The target is the respiratory-chain NADH dehydrogenase 24 Kd subunit from Bacillota.

Target sequence: MDILVCIGSSCHLKGSRLVIQRLDELIKEKGLEQKLTLKGSFCMGQCANDGIAVKCQDQVYNLKPEGVDEFFENTILTKI

Starting minibinder: QNVEEAFANNEEERTVGRVLRPVFDEIRAELGMSPTAPLTLDSLRRFIDTTEDPHKRADTRIIYNIAAELMN

Co-folded model of the target and the binder:
């Protein structure tokens, strides 16, 4: 399952870096490297004002770095 | 001057560089480059100057600035 993280201009790559790093850590800690693929993506237009856009299974989510753990547990793990 | 090596050689940016590979592949393809051709700062500049997509342009400027800092 692909997890796409937008590198949108409104969020600066610093915020996207933190989201990417934490998702990568969680995938590794849970041993899910064979099921989950983390990819960067160009911004698709309507970036959220206060978060990093993350796309999975054609649904877009807006995350702050501190919200990544909850997103992984409640959304990503329920889809695999 | 290879952008991907600049990301790979920096411990803080290595994961981002790996994750950005689909973005780098798209840039190479749109510039008519081989899939294995090295991306340089000049390659990113050409994409910024030629792309008609304002979102791709803005995103690539961010990548350019980070890559330039990593190479200094």
């Amino acid at each position: 399952m692909d997890i796409l993280v937008c590198i949108g201009s409104s969020c600066h790559l610093k915020g996207s870096r933190l989201v990417i790093q934490r998702l990568d850590e969680l995938i590794k800690e849970k041993g899910l490297e064979q099921k989950l693929t983390l990819k960067g993506s160009f911004c698709m237009g309507q970036c959220a004002n206060d978060g990093i856009a993350v796309k999975c299974q054609d649904q877009v989510y807006n995350l702050k770095p501190e919200g990544v753990d909850e997103f992984f547990e409640n959304t990503i793990l329920t889809k695999i | 001057q290879n952008v991907e090596e600049a990301f790979a050689n920096n411990e803080e940016e290595r994961t981002v560089g790996r994750v950005l590979r689909p973005v780098f592949d798209e840039i190479r393809a749109e510039l008519g480059m081989s899939p294995t051709a090295p991306l340089t700062l000049d390659s990113l500049r050409r994409f910024i100057d030629t792309t008609e997509d304002p979102h791709k342009r803005a995103d690539t400027r961010i990548i350019y600035n980070i890559a330039a800092e990593l190479m200094n």

Every structure here is predicted, and every verdict on binding is computed from those modelled interfaces rather than measured.

We begin with p.His55Asn, in the binder's fourth helix, and the variant ranks about the same as the start. Histidine rests against the target's Cys43 and Gly45, while the smaller asparagine reaches only Cys43. The Gly45 contact apparently matters little here. We stay with the starting design.

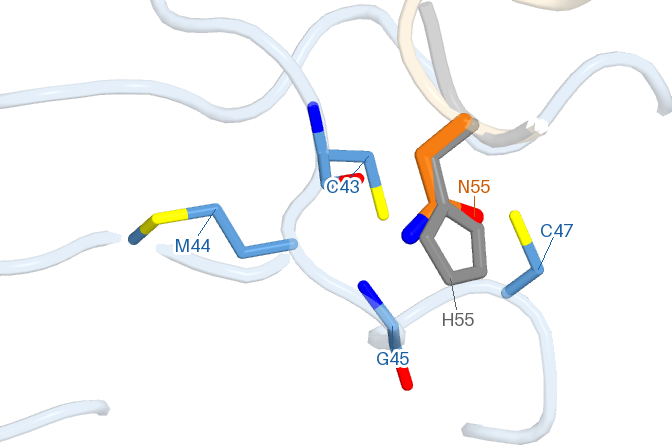
Here is p.His55Asn near target Cys43 and Gly45, with the old side chain gray, the new one orange and target residues blue. Throughout, dashed lines are the polar contacts of just the one model drawn; a bond that most other predictions lack is treated as absent in the text.

Next comes p.Glu13Leu, in a binder loop. Again the ranking hardly moves. Glutamate forms a salt bridge with the target's Arg17, which leucine merely grazes, and elsewhere binder Asp59 settles against target Cys43. So the salt bridge looks dispensable, although the swap is not kept.

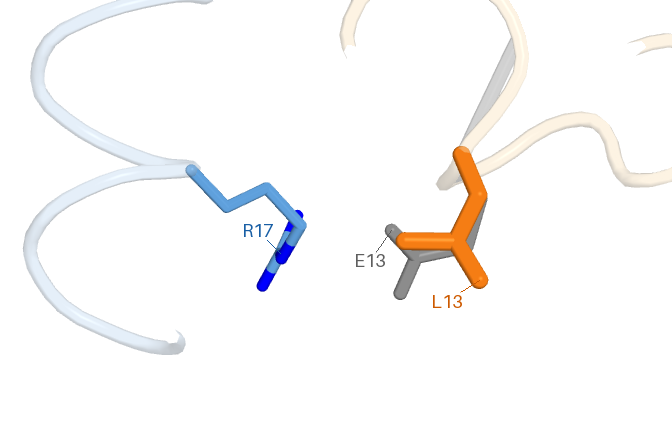
The swap p.Glu13Leu is shown beside target Arg17.

Now take p.Glu13Gln together with p.Val16Ile, p.Glu26Asp and p.Ile27Tyr in the second helix. This variant ranks worse. Gln13 loses hold of target Arg17, while Ile16 keeps that neighbour and adds target Ile20. Asp26 and Tyr27 still meet the target's Phe42, but binder Phe47 no longer does. The bulky tyrosine may disturb that cluster, though we cannot separate the swaps.

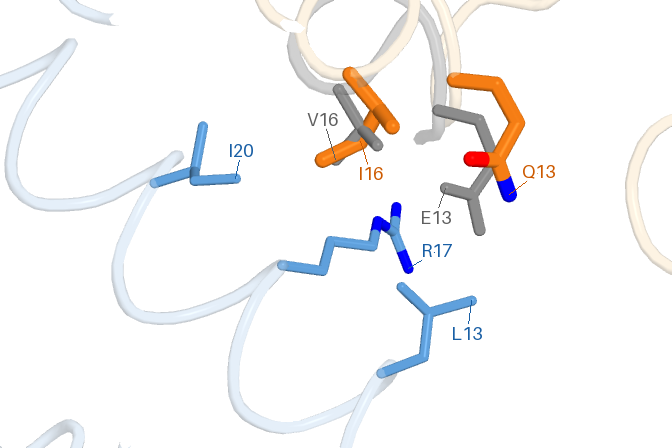
Target Leu13, Arg17 and Ile20 appear with p.Val16Ile and p.Glu13Gln.

Combining p.Glu13Gln, p.Pro22Thr, p.Phe47Leu and p.Ile62Glu gives a variant that ranks better than the start. In the second helix, Thr22 keeps proline's contact with target Lys39 and adds a hydrogen bond to the backbone of target Gly40. Unlike proline, threonine can donate such bonds. Glu62, in the fourth helix, lies against target Leu13 as isoleucine does. Binder Val23 also gains target Gly40, and binder Asp59 gains target Gly8 and a hydrogen bond to the Ser9 backbone.

Meanwhile, Gln13 only brushes target Arg17, and Leu47, in the third helix, lets go of target Phe42. The gains presumably outweigh these losses, but no single swap earns the credit. All four carry forward in the best design so far.

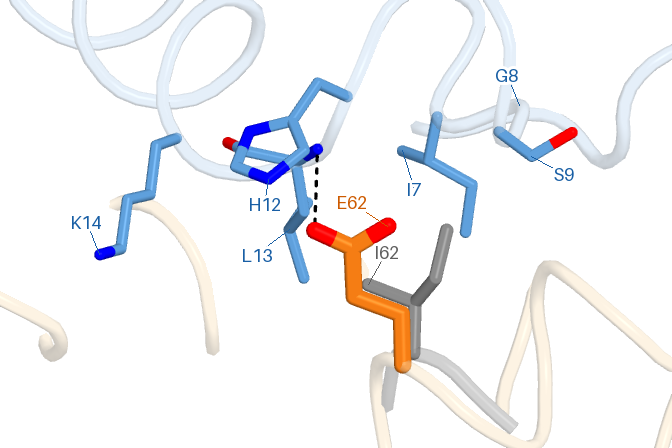
This view shows p.Ile62Glu with target His12, Leu13 and Lys14.

On that background, p.Lys56Tyr in the fourth helix ranks worse. Both side chains lean on the target's Phe42, so the contacts do not explain the drop. Notice that offering one aromatic ring to another is no guarantee of improvement.

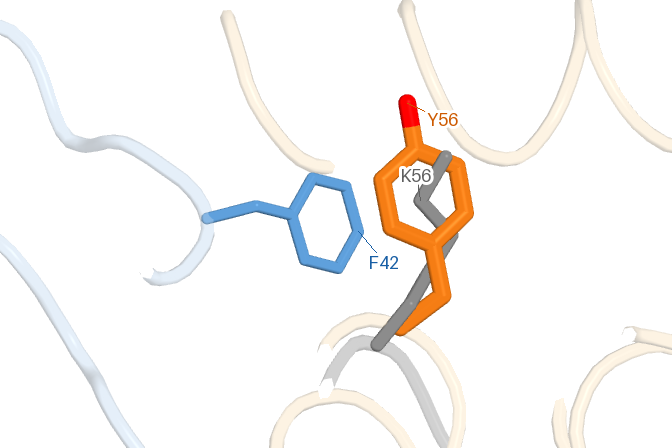
Target Phe42 is drawn next to p.Lys56Tyr.

What about p.His55Asn with p.Glu62Arg? The pair ranks worse. Binder position 55 keeps touching target Cys43, while position 62 trades its contact with target Leu13 for a hydrogen bond to the backbone of target Gly8. Since Asn55 alone makes little difference in the starting design, suspicion falls on arginine, whose positive charge may sit poorly near the target's Lys14.

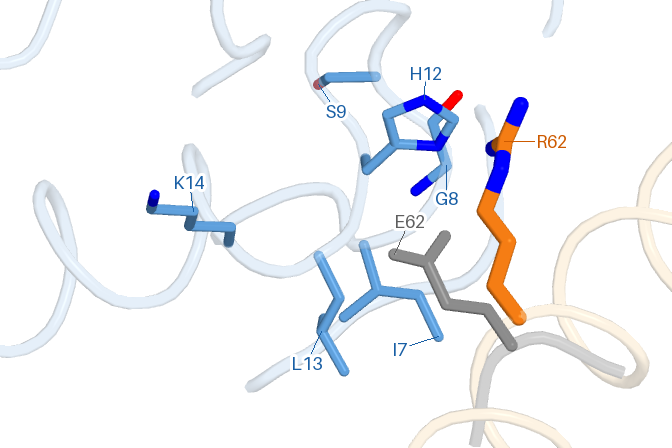
Here p.Glu62Arg is seen with target Gly8, Leu13 and Lys14.

Shortening two side chains in the fourth helix, with p.Glu62Asp and p.Ile66Val, leaves the ranking essentially unchanged. Asp62 touches target His12 in place of Leu13, and Val66 stays on target Leu13, now joined by binder Phe7. Binder Asp59 loses its links to target Gly8 and Ser9. Perhaps gains and losses cancel, and the best design so far stands.

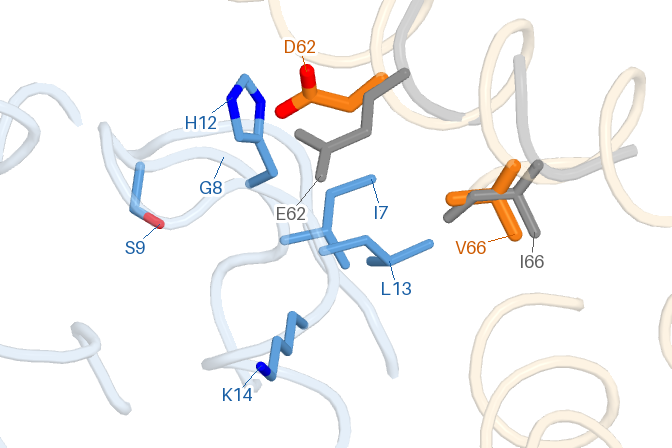
The swaps p.Glu62Asp and p.Ile66Val appear near target His12 and Leu13.

In the same helix we pair p.Asp59Pro with p.Glu62Asp, and the result ranks better. Proline gives up aspartate's hydrogen bonds to the target backbone at Ser9 and Cys43, yet still nestles against Ile7, Gly8 and Phe42. Asp62 retains target Leu13 and reaches target Ser10, hydrogen bonding to its backbone. A compact, nonpolar ring may suit this partly hydrophobic patch better than a charge does, though proline is not tested alone. We keep both swaps.

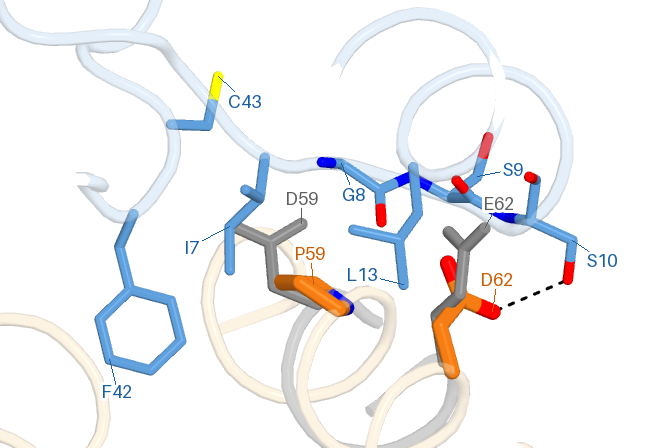
Target Ile7, Gly8, Ser10, Leu13 and Phe42 accompany p.Asp59Pro and p.Glu62Asp.

The next variant carries p.Thr22Ser, p.Ile27Val, p.His55Asp and p.Pro59Ala, and it ranks worse. Ser22 and Val27 preserve their predecessors' contacts, and Asp55 even adds a hydrogen bond to target Ser9. Ala59, however, no longer reaches target Gly8. Every swap makes a side chain smaller, so a generally looser fit is one possible reading.

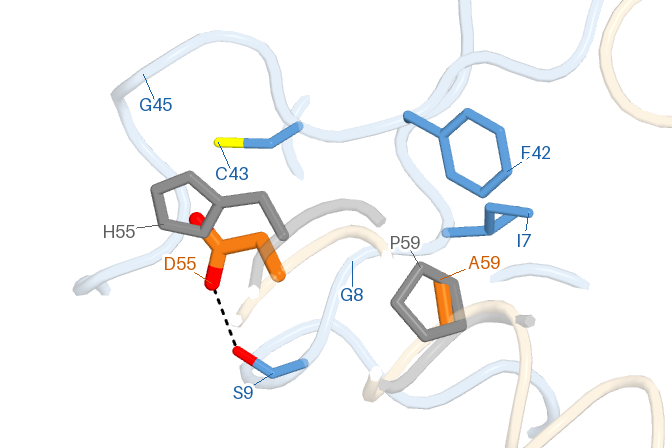
We see p.Pro59Ala and p.His55Asp with target Gly8, Ser9, Phe42 and Cys43.

We return to p.Lys56Tyr, now with Pro59 and Asp62 in the binder. Once more it ranks worse. Tyrosine again preserves the contact with target Phe42, so the cause remains unclear, but the preference for lysine holds on both backgrounds.

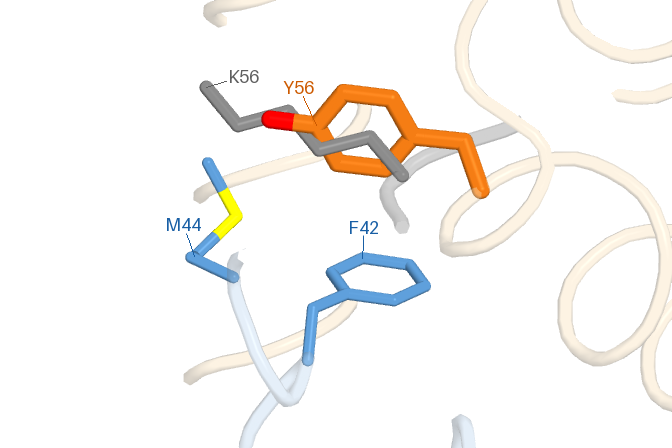
The swap p.Lys56Tyr is pictured with target Phe42.

Reverse the charge there, with p.Lys56Glu, and the design ranks far worse. Glutamate finds no stable partner on the target, so this position's contact with Phe42 disappears, and binder His55 comes away from target Cys43. Lysine's long, flexible hydrocarbon stem may fit along the ring in a way that neither glutamate nor tyrosine reproduces.

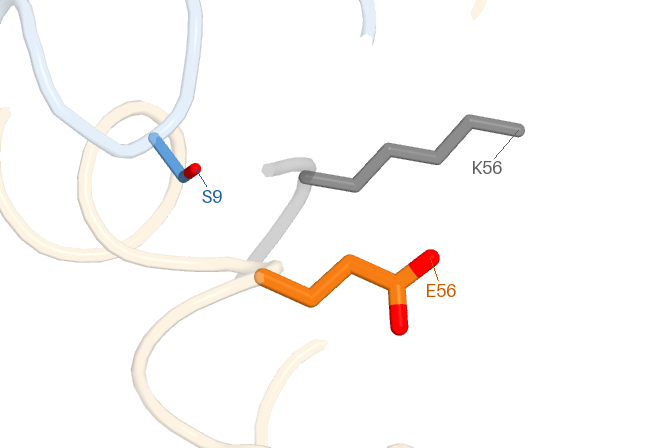
For p.Lys56Glu, the old binder is overlaid on the new pose, with target Ser9 drawn.

Together, p.Thr22Ser, p.Val23Ile, p.Thr36Asp and p.Pro59Ser rank worse than the best design so far. Ser22 holds the hydrogen bond to target Gly40 but loses target Lys39. Ile23 has the same neighbours as valine, and binder loop position 36 stays off the interface. Ser59 exchanges close packing with target Ile7 and Gly8 for hydrogen bonds to the Ile7 and Cys43 backbones. Those bonds may not repay the lost packing.

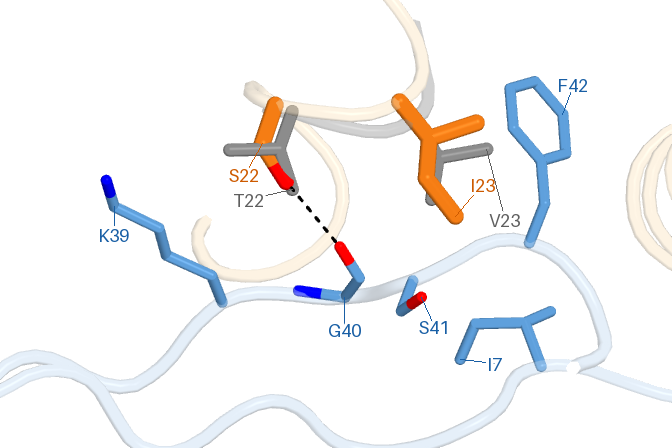
Here are p.Val23Ile and p.Thr22Ser along the target stretch from Lys39 to Phe42.

With p.Val19Phe and p.Glu26Leu, both in the second helix, the variant ranks far worse. Val19 sits among the target's Ile20, Leu38 and Lys39, and its backbone hydrogen bonds to that of target Gly40. Phenylalanine keeps the bond but loses Leu38. Leu26 still touches target Phe42, although binder Ile27 slips off it. The ring may be too large for this site, or the loss of Glu26 may matter.

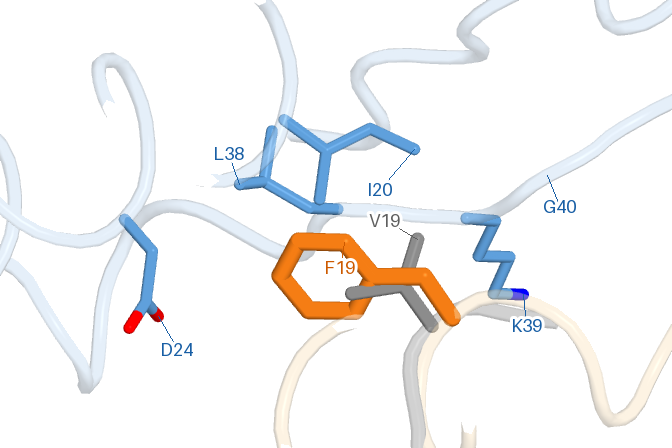
The swap p.Val19Phe is shown among target Ile20, Leu38, Lys39 and Gly40.

Two charges enter that helix with p.Val16Asp and p.Thr22Lys, and this design also ranks far worse. Asp16 stays against target Arg17 and adds a salt bridge to it. Lys22 loses threonine's hydrogen bond and only skims the target's Leu4, Lys39, Gly40 and Ser41. Repulsion from Lys39 could contribute, as could the cost of partly burying an aspartate.

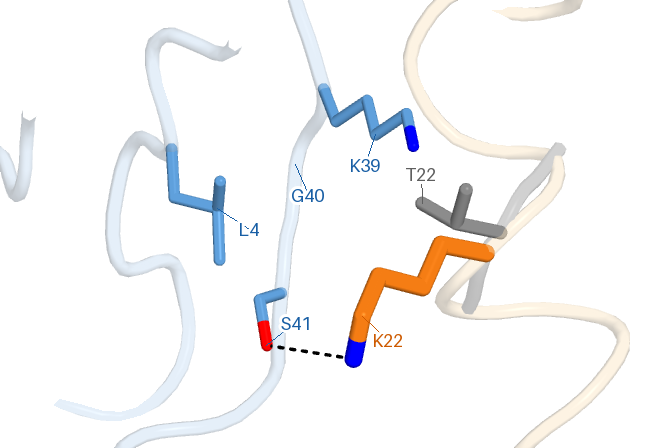
Target Leu4, Lys39, Gly40 and Ser41 are drawn around p.Thr22Lys.

Back in the binder loop, p.Gln13Trp ranks better. Where glutamine scarcely reaches target Arg17, tryptophan spreads across the target's Leu13, Lys14 and Arg17. Binder Glu12 also picks up a backbone hydrogen bond with Arg17. The broad indole ring probably covers both the leucine and the hydrocarbon stems of the charged residues. This swap comes alone, so we can credit it, and it joins the best design so far.

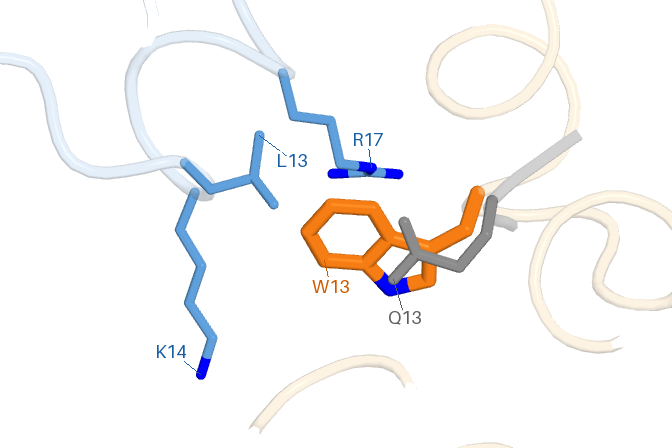
This view places p.Gln13Trp beside target Leu13, Lys14 and Arg17.

From there, a variant with p.Trp13Tyr, p.Thr22Ser, p.Val23Ile and p.Pro59Ser ranks far worse. Tyrosine retains target Arg17 but loses Leu13 and Lys14, and Ser22 again drops target Lys39. Ile23 keeps valine's partners, while Ser59 adds a hydrogen bond to the backbone of target Ile7. Reduced coverage is a plausible cause, but the other three swaps also appear in an earlier losing variant, so we cannot blame tyrosine alone.

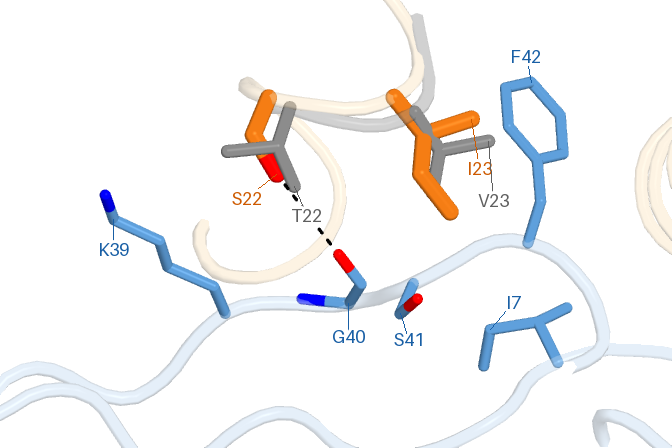
The swaps p.Val23Ile and p.Thr22Ser appear with target Ile7, Lys39, Gly40 and Phe42.

Now p.Val19Phe is paired with p.Glu26Ile, and the combination ranks far worse. This time Phe19 keeps all of valine's partners and also presses on target Val5, Ile7 and Gly40, while Ile26 stays on target Phe42. But binder Glu12 loses its bond with target Arg17, and binder Asp62 no longer rests on target Leu13. Accommodating the ring may shift the wider interface. Both Phe19 variants also remove Glu26, so the two effects remain entangled.

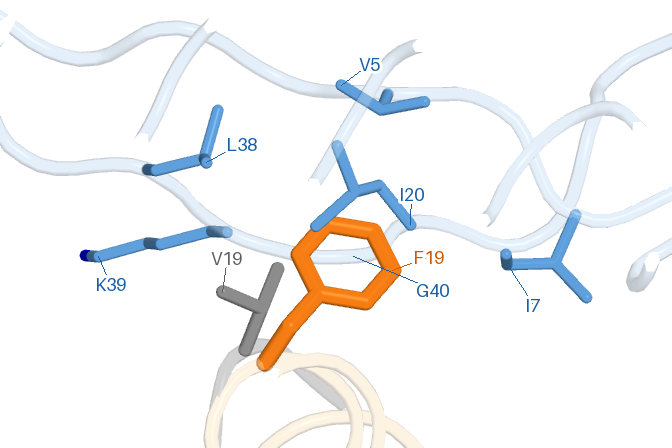
Here p.Val19Phe is drawn with target Val5, Ile7, Ile20 and Leu38.

Consider p.Glu12Asp, p.Ile27Thr, p.Lys56Arg and p.Ile63Phe, which together rank far worse. In the loop, Asp12 preserves the backbone hydrogen bonds with target Arg17 and Gln21. The larger changes surround target Phe42: Thr27 loses it, Arg56 keeps it, and Phe63 meets it, whereas Ile63 only brushes target Ile7 and Leu13. A disturbed fit around that ring is a reasonable guess.

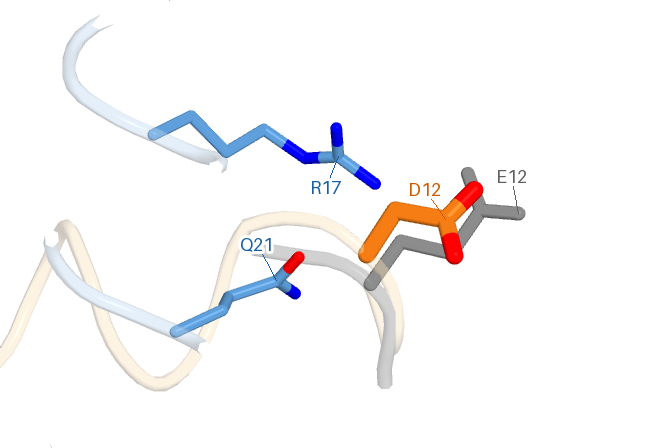
Target Arg17 and Gln21 are shown with p.Glu12Asp.

The variant combining p.Trp13Asp and p.Asp62Ile ranks far worse. Asp13 replaces tryptophan's broad coverage with a salt bridge to target Arg17. Ile62 still touches target Leu13, but lacks the hydrogen bond that Asp62 makes to that residue's backbone in the best design so far. Binder Glu12, Val23 and His55 also lose links to target Arg17, Ile7 and Cys43, respectively, which suggests loosening across the interface.

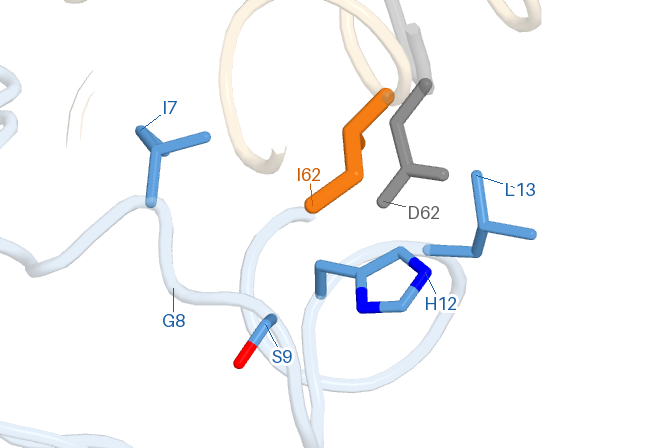
The swap p.Asp62Ile is seen near target Ser9, His12 and Leu13.

The best design overall is therefore the one that gains Trp13. It differs from the start by p.Glu13Trp, p.Pro22Thr, p.Phe47Leu, p.Asp59Pro and p.Ile62Asp, it ranks far better, and its interface is predicted with confidence.

Final sequence: QNVEEAFANNEEWRTVGRVLRTVFDEIRAELGMSPTAPLTLDSLRRLIDTTEDPHKRAPTRDIYNIAAELMN

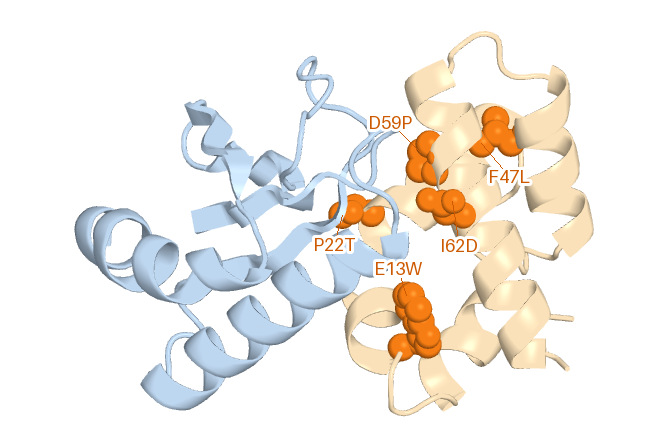
The whole final complex shows the target in pale blue and the binder in pale orange, with side chains that differ from the start as orange spheres.

So what does this target want? The predictions favor a binder whose second helix follows the target strand around Gly40, with Val19 bonding backbone to backbone and Thr22 supplying both a hydrogen bond and contact with target Lys39. They favor surrounding target Phe42 with the binder's Val23, Glu26, Ile27, Lys56 and a compact Pro59. At binder position 13 they favor a broad aromatic ring over target Leu13, Lys14 and Arg17, and at 62 a short acidic side chain that can reach the target backbone. The evidence is cleanest for Trp13 and Lys56, since the other preferences come from combined swaps.

The predictions argue against tyrosine or glutamate at binder position 56 and, less directly, against phenylalanine at 19, serine or lysine at 22, alanine or serine in place of Pro59, and arginine at 62. Across these variants they favor preserving a close fit, and an added salt bridge to target Arg17 does not rescue a design that loses it.